Biochemist: The target is a bacterial DUF4262 domain-containing protein: MGHRANFVIIEDGEASAYVDGWAALGCTFAFAEGPRDAATGARGCEPTDELLPWAFAEAGYLIDHDQRVAIVFGVPDYDPQASDDGGWHAETWAAIEAGPEAFLRQIAPAWSGWTLWWDDRGTDAFADHLAERGITSIAAAPPTDRRSFERVRLDA

The starting design is a 90-residue minibinder: MSEEEEKRERRNRRLEFLFKFLYKRLEDVIEYLDMKGAPTLTAEELEVLAEIVTKMYLVVKRLGDDMSEEIRQLVKDAVDMLMDVFEKYQ

The two are predicted to dock like this:
Amino acid sequence: MGHRANFVIIEDGEASAYVDGWAALGCTFAFAEGPRDAATGARGCEPTDELLPWAFAEAGYLIDHDQRVAIVFGVPDYDPQASDDGGWHAETWAAIEAGPEAFLRQIAPAWSGWTLWWDDRGTDAFADHLAERGITSIAAAPPTDRRSFERVRLDA
Amino acid sequence: MSEEEEKRERRNRRLEFLFKFLYKRLEDVIEYLDMKGAPTLTAEELEVLAEIVTKMYLVVKRLGDDMSEEIRQLVKDAVDMLMDVFEKYQ
Repeated sequence: MGHRANFVIIEDGEASAYVDGWAALGCTFAFAEGPRDAATGARGCEPTDELLPWAFAEAGYLIDHDQRVAIVFGVPDYDPQASDDGGWHAETWAAIEAGPEAFLRQIAPAWSGWTLWWDDRGTDAFADHLAERGITSIAAAPPTDRRSFERVRLDA
Repeated sequence: MSEEEEKRERRNRRLEFLFKFLYKRLEDVIEYLDMKGAPTLTAEELEVLAEIVTKMYLVVKRLGDDMSEEIRQLVKDAVDMLMDVFEKYQ
């Protein structure tokens, strides 16, 4: 079963994108470690020059070191080995039920000085940020849905 | 309302939100497949559908008897969409 994740790291005006078939299962753990460790985790994945279409990415994050802005999305699935009935671990259910604002508040100390976004628009949110930065080196699918999703901001 | 009932209702609202999010993902994948027009699904496409459907099932199972009529209708609609997909593709 695939758990595809998509990452974008921006530094010194340059963007790099990454993809992994399994990284979604630990995506929020990596993100929680702060900007440098999360970027290192992303750079360990497979380089790509394109973003996954929104519906095809289970999770991911973008880190813009130049602006100190980061965007994360996904189902917070923390433990790939946790399966009571072939389902999610109790900690994963607790995180889902607590919601994204609780997640951002929990990780905020590792992100001091950053603006954090949880944005369910996923890779469409990444594409918008790249466009705002004038970065064209990473291809994105046209946005497919403009209806609102859950979007939470926290200035850490 | 007791603290226990308030927690359960908040949990249910979060779970219903997640189900609707997954339903939108399902719709988007199916629309992509229709626009692509290929005669068969790729392994990646099948894996993404399986991931979404599995999670929708997990959420429905978690809601159990608390599942609203709105969610019940979306489940029926999702089954209809999936049956159409499997009739159209291998």

How does it sit?

Structural biologist: The structures and binding effects we discuss are all computed, not measured. Two binder helices meet the target. On helix 1, F21, R25, D28, V29 and Y32 gather around target W54, A55 and F56, while R10, R11 and R14 meet target E97. Helix 2 runs from E44, paired with target R4, to L58 and R62 against target W93.

Biochemist: The first candidate is D28->Q/T54->I. Binder D28 touches target W54 and hydrogen-bonds to target T144, while T54, on helix 2, grazes target M1. What happens?

Structural biologist: The pair is expected to hurt. Q28 stays against target W54 but loses the hydrogen bond, and I54 finds no lasting partner. Either change could be responsible. The starting sequence remains the working design.

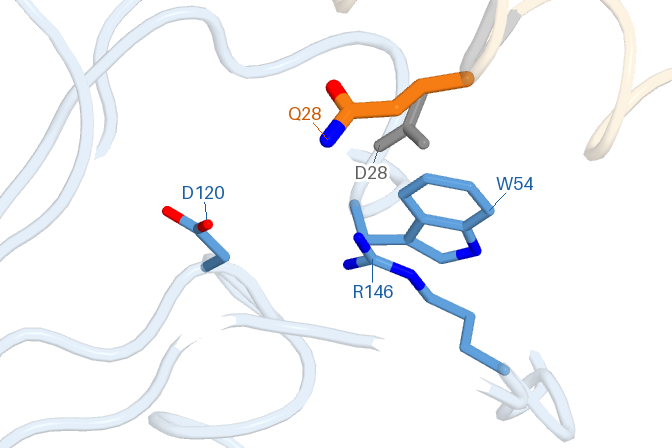
D28->Q near target W54, D120 and R146, with the old side chain gray, the new one orange and target residues blue. Dashes in these pictures mark polar contacts in a single prediction; some don't hold up in repeat predictions, and the text doesn't count them.

Biochemist: What about R10->F/L18->V, on helix 1? R10 hydrogen-bonds to the backbone of target E97, and L18 rests on target I96.

Structural biologist: This is predicted to weaken binding. F10 lies against target A98, and binder E51 gains a hydrogen bond to target H3, but V18 scarcely reaches target I96. The lost backbone bond and looser hydrophobic packing may outweigh the gains.

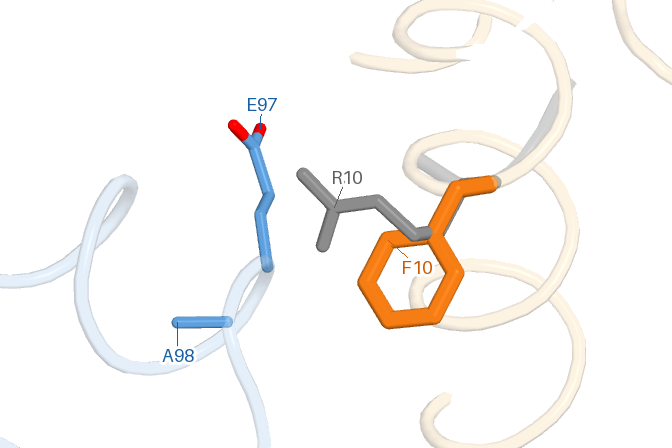
R10->F beside target E97 and A98.

Biochemist: And F17->Y/R25->H? F17 leans on target E150, while R25 lies against target W54 and hydrogen-bonds to the backbone of target A55.

Structural biologist: That is predicted to destabilize the complex severely. The binder cannot be placed reliably, so there are no new contacts to interpret. Histidine may be too short to replace arginine's backbone bond, though tyrosine's added hydroxyl could also matter.

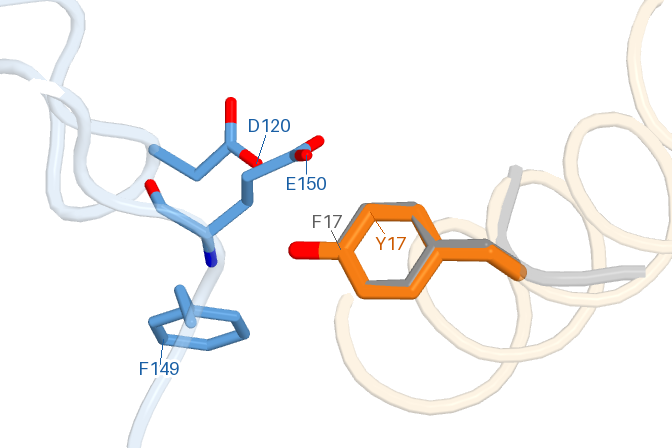
F17->Y overlaid on the working design's pose, near target D120, F149 and E150.

Biochemist: Take L15->Y/L58->Y, one change on each helix. Both leucines touch target W93, and L58 also meets target G87 and W88.

Structural biologist: Predicted binding is about the same, and the working design stays. The binder shifts: both tyrosines hydrogen-bond to target D79, Y15 touches target P80, and binder R10 and R14 form salt bridges with target D84. These new contacts may simply offset the lost leucine packing.

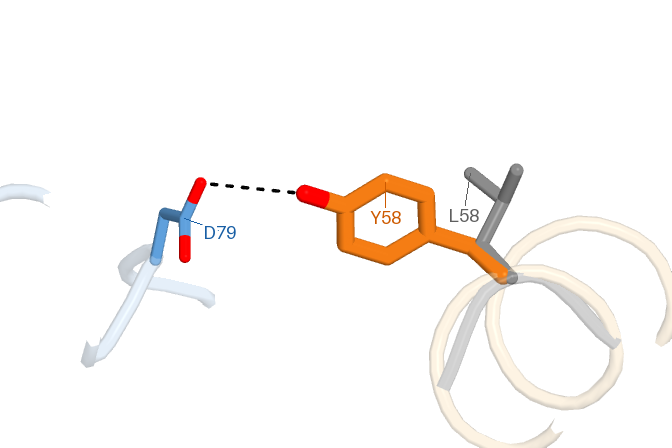
L58->Y with target D79, the old binder overlaid on the new pose.

Biochemist: How about R10->I/R14->N? R10 has its backbone bond to target E97, and R14 touches that residue while forming a salt bridge with target E150.

Structural biologist: Little difference is expected, so neither is kept. I10 only brushes target E97, but N14 hydrogen-bonds to the backbone of target E97 and A98, and binder R11 gains a salt bridge with target E97. One polar network seems to substitute for another.

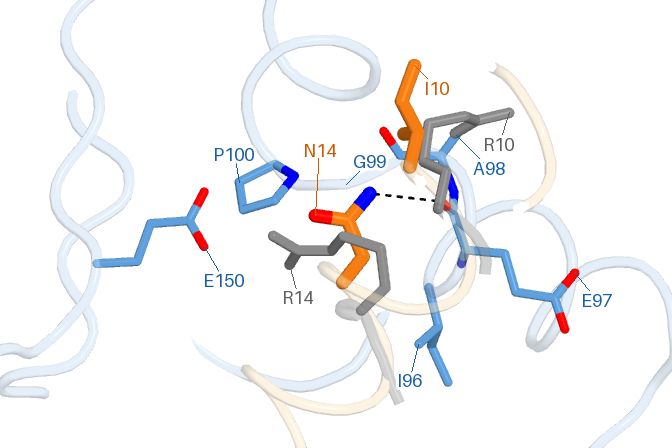
R10->I/R14->N near target E97, A98, G99 and E150.

Biochemist: Next is Y32->K/E45->A. Y32 sits against target F56, which E45, on helix 2, only skims.

Structural biologist: The pair is expected to hurt badly, and no dependable binding arrangement emerges. Since E45 contributes little contact, I suspect the loss of aromatic packing on target F56, but the two effects cannot be separated.

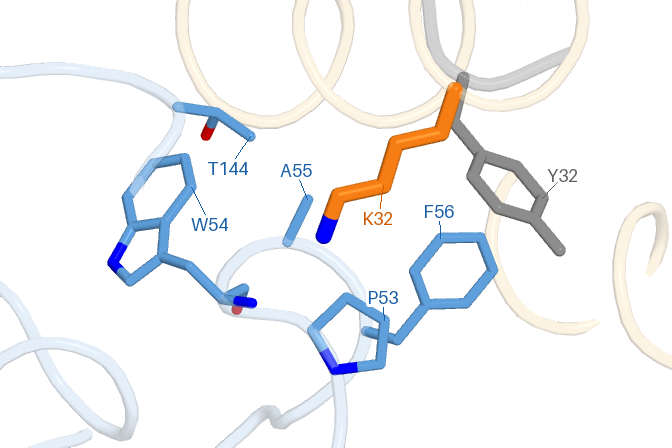
Y32->K overlaid on the working design's pose, near target W54, A55 and F56.

Biochemist: What of D28->Q/E44->Q? D28 contacts target W54 and T144, and E44 forms a salt bridge with target R4.

Structural biologist: Together they are predicted to weaken binding. Q28 again keeps target W54 without the hydrogen bond, and Q44 leaves target R4 for F56. A neutral amide cannot form that salt bridge, which may be part of the cost.

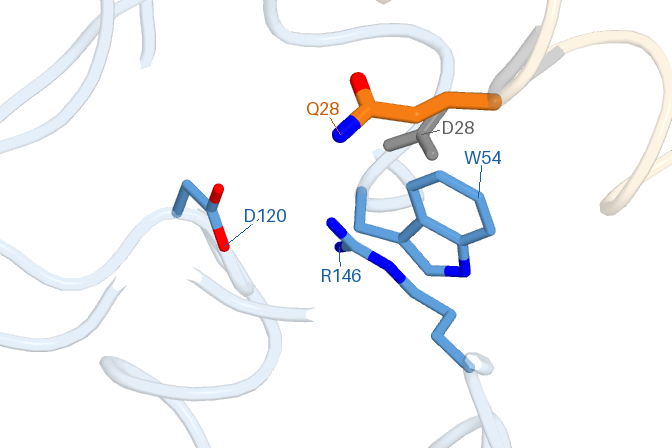
D28->Q near target W54, D120 and R146, the old binder overlaid on the new pose.

Biochemist: Consider R11->D/R25->V. R11 lies against target E97, and R25 holds target W54 and the A55 backbone.

Structural biologist: This candidate is predicted to destabilize the complex greatly, leaving its placement uncertain. Chemistry suggests two reasons: aspartate brings negative charge toward target E97, and valine's side chain cannot donate a hydrogen bond.

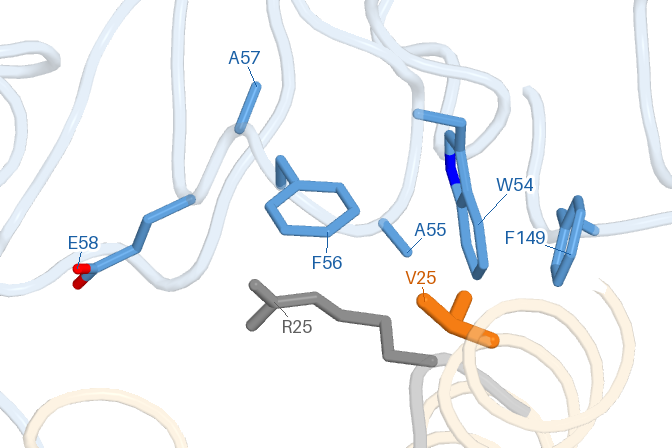
R25->V overlaid on the working design's pose, near target W54, A55 and F56.

Biochemist: And E44->M/E47->D, on helix 2? E44 pairs with target R4, while E47 hardly reaches target G2.

Structural biologist: These are predicted to strengthen binding, and both enter the working design. M44 lies against target R4 and F56, while D47 touches target M1 and takes over the salt bridge with target R4. Binder K55 also settles against target E58. The likely benefit is adding hydrophobic contact while preserving the charge pair.

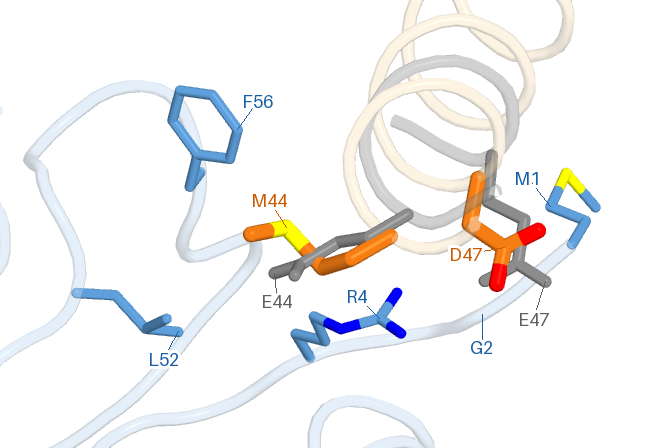
E44->M/E47->D with target M1, G2, R4 and F56.

Biochemist: From there, what about R25->K/E51->D? R25 contacts target W54 and A55. E51 touches target M1 and sits close to the like-charged target E58.

Structural biologist: Although both charges are preserved, this is expected to hurt considerably. K25 still touches target W54, but its backbone bond moves from target A55 to A57. D51 remains near target E58, and binder K55 loses its packing there. Side-chain shape and reach apparently matter beyond charge.

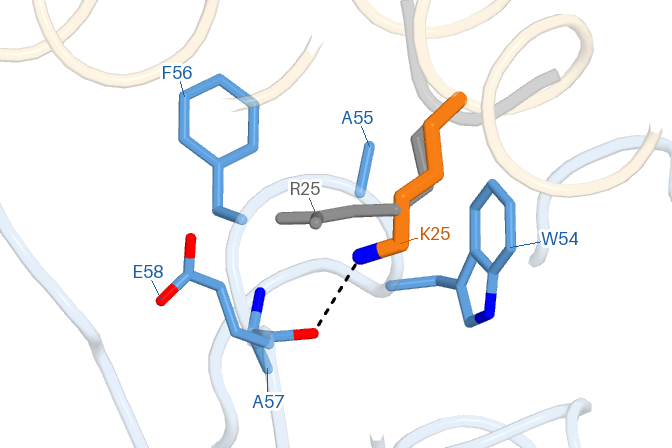
R25->K beside target W54, A55 and A57.

Biochemist: How does R11->K/E45->R fare? R11 rests on target E97, and E45 grazes target F56.

Structural biologist: It is predicted to weaken binding sharply. The binder shifts, bringing K11 and L15 onto target Y78, while R45 still makes little contact. Binder R14 loses target E97 and E150, and L15 leaves target W93. The replacement contacts seem poorer, though they don't explain what drives the shift.

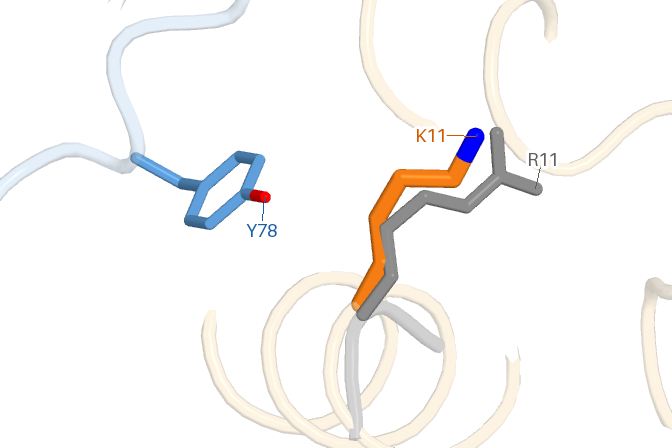
R11->K with target Y78, the old binder overlaid on the new pose.

Biochemist: Then F17->D/K55->D? F17 touches target F149 and E150. K55 lies against target W88 and forms salt bridges with target E58 and D77.

Structural biologist: The combination is predicted to destabilize the complex markedly. D17 has no persistent contact, and D55 keeps target W88 but puts negative charge beside target E58. Both changes bring acids to an acidic surface, so repulsion probably compounds the lost interactions.

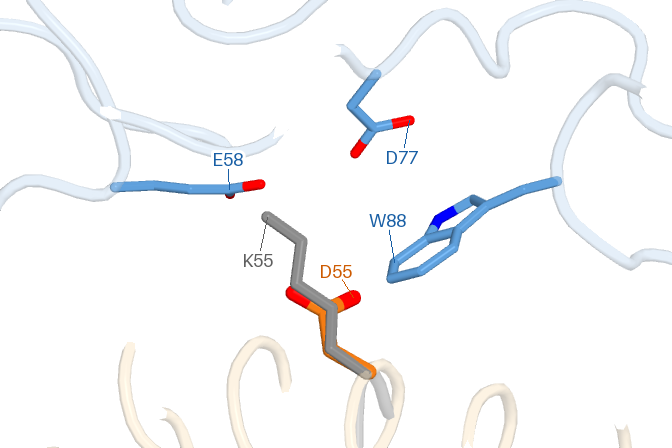
K55->D with target E58, D77 and W88.

Biochemist: What about A50->Y/E51->M? Both original residues touch target M1, and E51 has that like-charged neighbor, target E58.

Structural biologist: They are expected to hurt a great deal. Y50 finds no stable partner, M51 moves to target H3, and binder K55 loses its packing against target E58. Giving up the contacts with target M1 may cost more than relieving the repulsion gains.

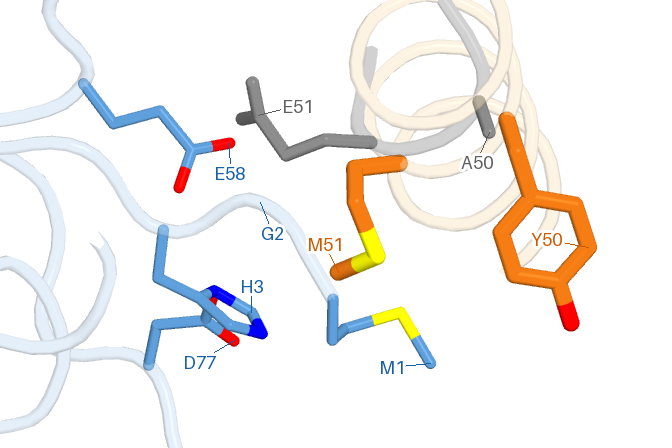
A50->Y/E51->M near target M1, H3 and E58.

Biochemist: Take R14->F/M44->L. Here R14 bonds to the backbone of target I96, touches target E97 and pairs with target E150. M44 meets target R4 and F56.

Structural biologist: This is predicted to weaken binding substantially, with no trustworthy structure to inspect. Phenylalanine's side chain cannot make the hydrogen bonds that arginine or asparagine offers there, and branched leucine may fit less well than flexible methionine.

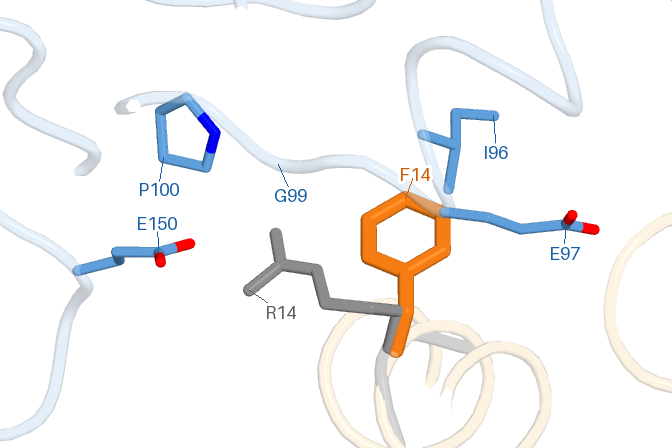
R14->F overlaid on the working design's pose, near target I96, E97 and E150.

Biochemist: And K24->Y/D28->Q, on helix 1? In the working design, K24 touches target W54 and F149, and D28 touches target W54.

Structural biologist: The pair is predicted to stabilize the complex, and both changes are carried forward. Y24 nestles among target W54, T144, R147 and F149 and hydrogen-bonds to the backbone of target D145. Q28 touches target W54 and T144. A broad ring with a polar tip plausibly suits this partly aromatic patch. D28->Q also appears in two candidates predicted to bind more weakly, so it may depend on its neighbors or merely be tolerated.

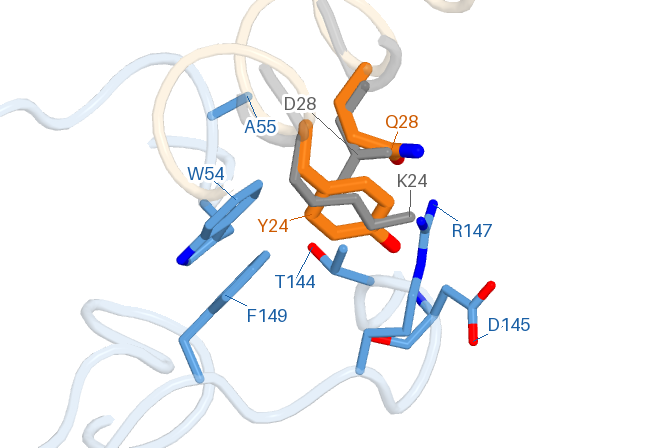
K24->Y/D28->Q among target W54, T144, D145, R147 and F149.

Biochemist: What happens with R14->N/R25->K? R14 contacts target E97 and E150, and R25 holds target W54 and A55.

Structural biologist: This is expected to hurt severely, so the working design stands. N14 bonds to the backbone of target E97 and A98, and K25 to that of target W54 and A57. Binder F21 loses target F149, while D47 and A50 lose their packing on target M1. R14->N appeared in a neutral pair earlier, so suspicion falls on R25->K, though no candidate isolates it.

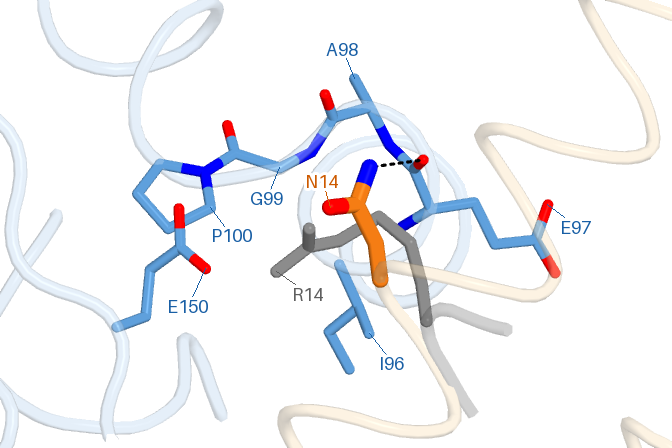
R14->N near target E97, A98, G99 and E150.

Biochemist: Which design comes out best overall?

Structural biologist: The one carrying K24->Y/D28->Q/E44->M/E47->D. Together these are predicted to strengthen binding greatly over the start, with a confidently modelled interface. Its sequence is: MSEEEEKRERRNRRLEFLFKFLYYRLEQVIEYLDMKGAPTLTAMELDVLAEIVTKMYLVVKRLGDDMSEEIRQLVKDAVDMLMDVFEKYQ

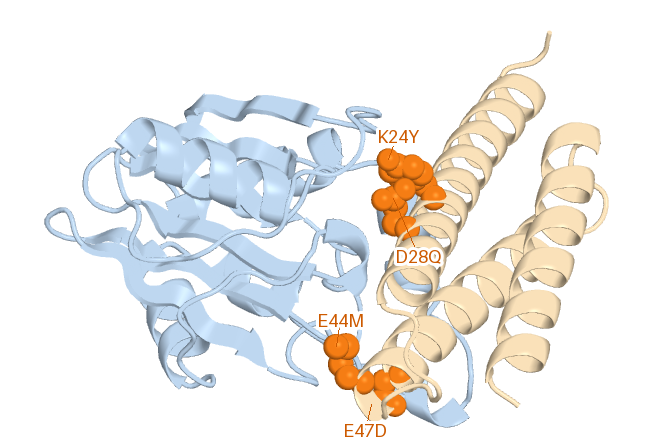
The final complex, with the target pale blue, the binder pale orange and the changed side chains as orange spheres.

Biochemist: So what does this target want from a binder?

Structural biologist: The predictions favor covering target W54, A55, F56 and F149 with aromatic residues at binder positions 21, 24 and 32 and nonpolar ones at 29, 44 and 48. They also favor arginine at 25, bonded to the target A55 backbone. Every candidate replacing it fares far worse, though always alongside another change.

Around that core, they favor binder F17 against target E150, and leucines at 15, 18 and 58 against target W88, W93 and I96. Charges are mostly complementary: binder D47 for target R4, K55 for target E58, and R11, R14 and R62 around target E97 and E150, although a hydrogen-bonding asparagine may serve at 14.

They argue against acids at binder positions 11, 17 and 55, losing the ring at 32, and pulling positions 50 and 51 away from target M1. Even a swap that preserves charge deserves caution when it moves a backbone hydrogen bond.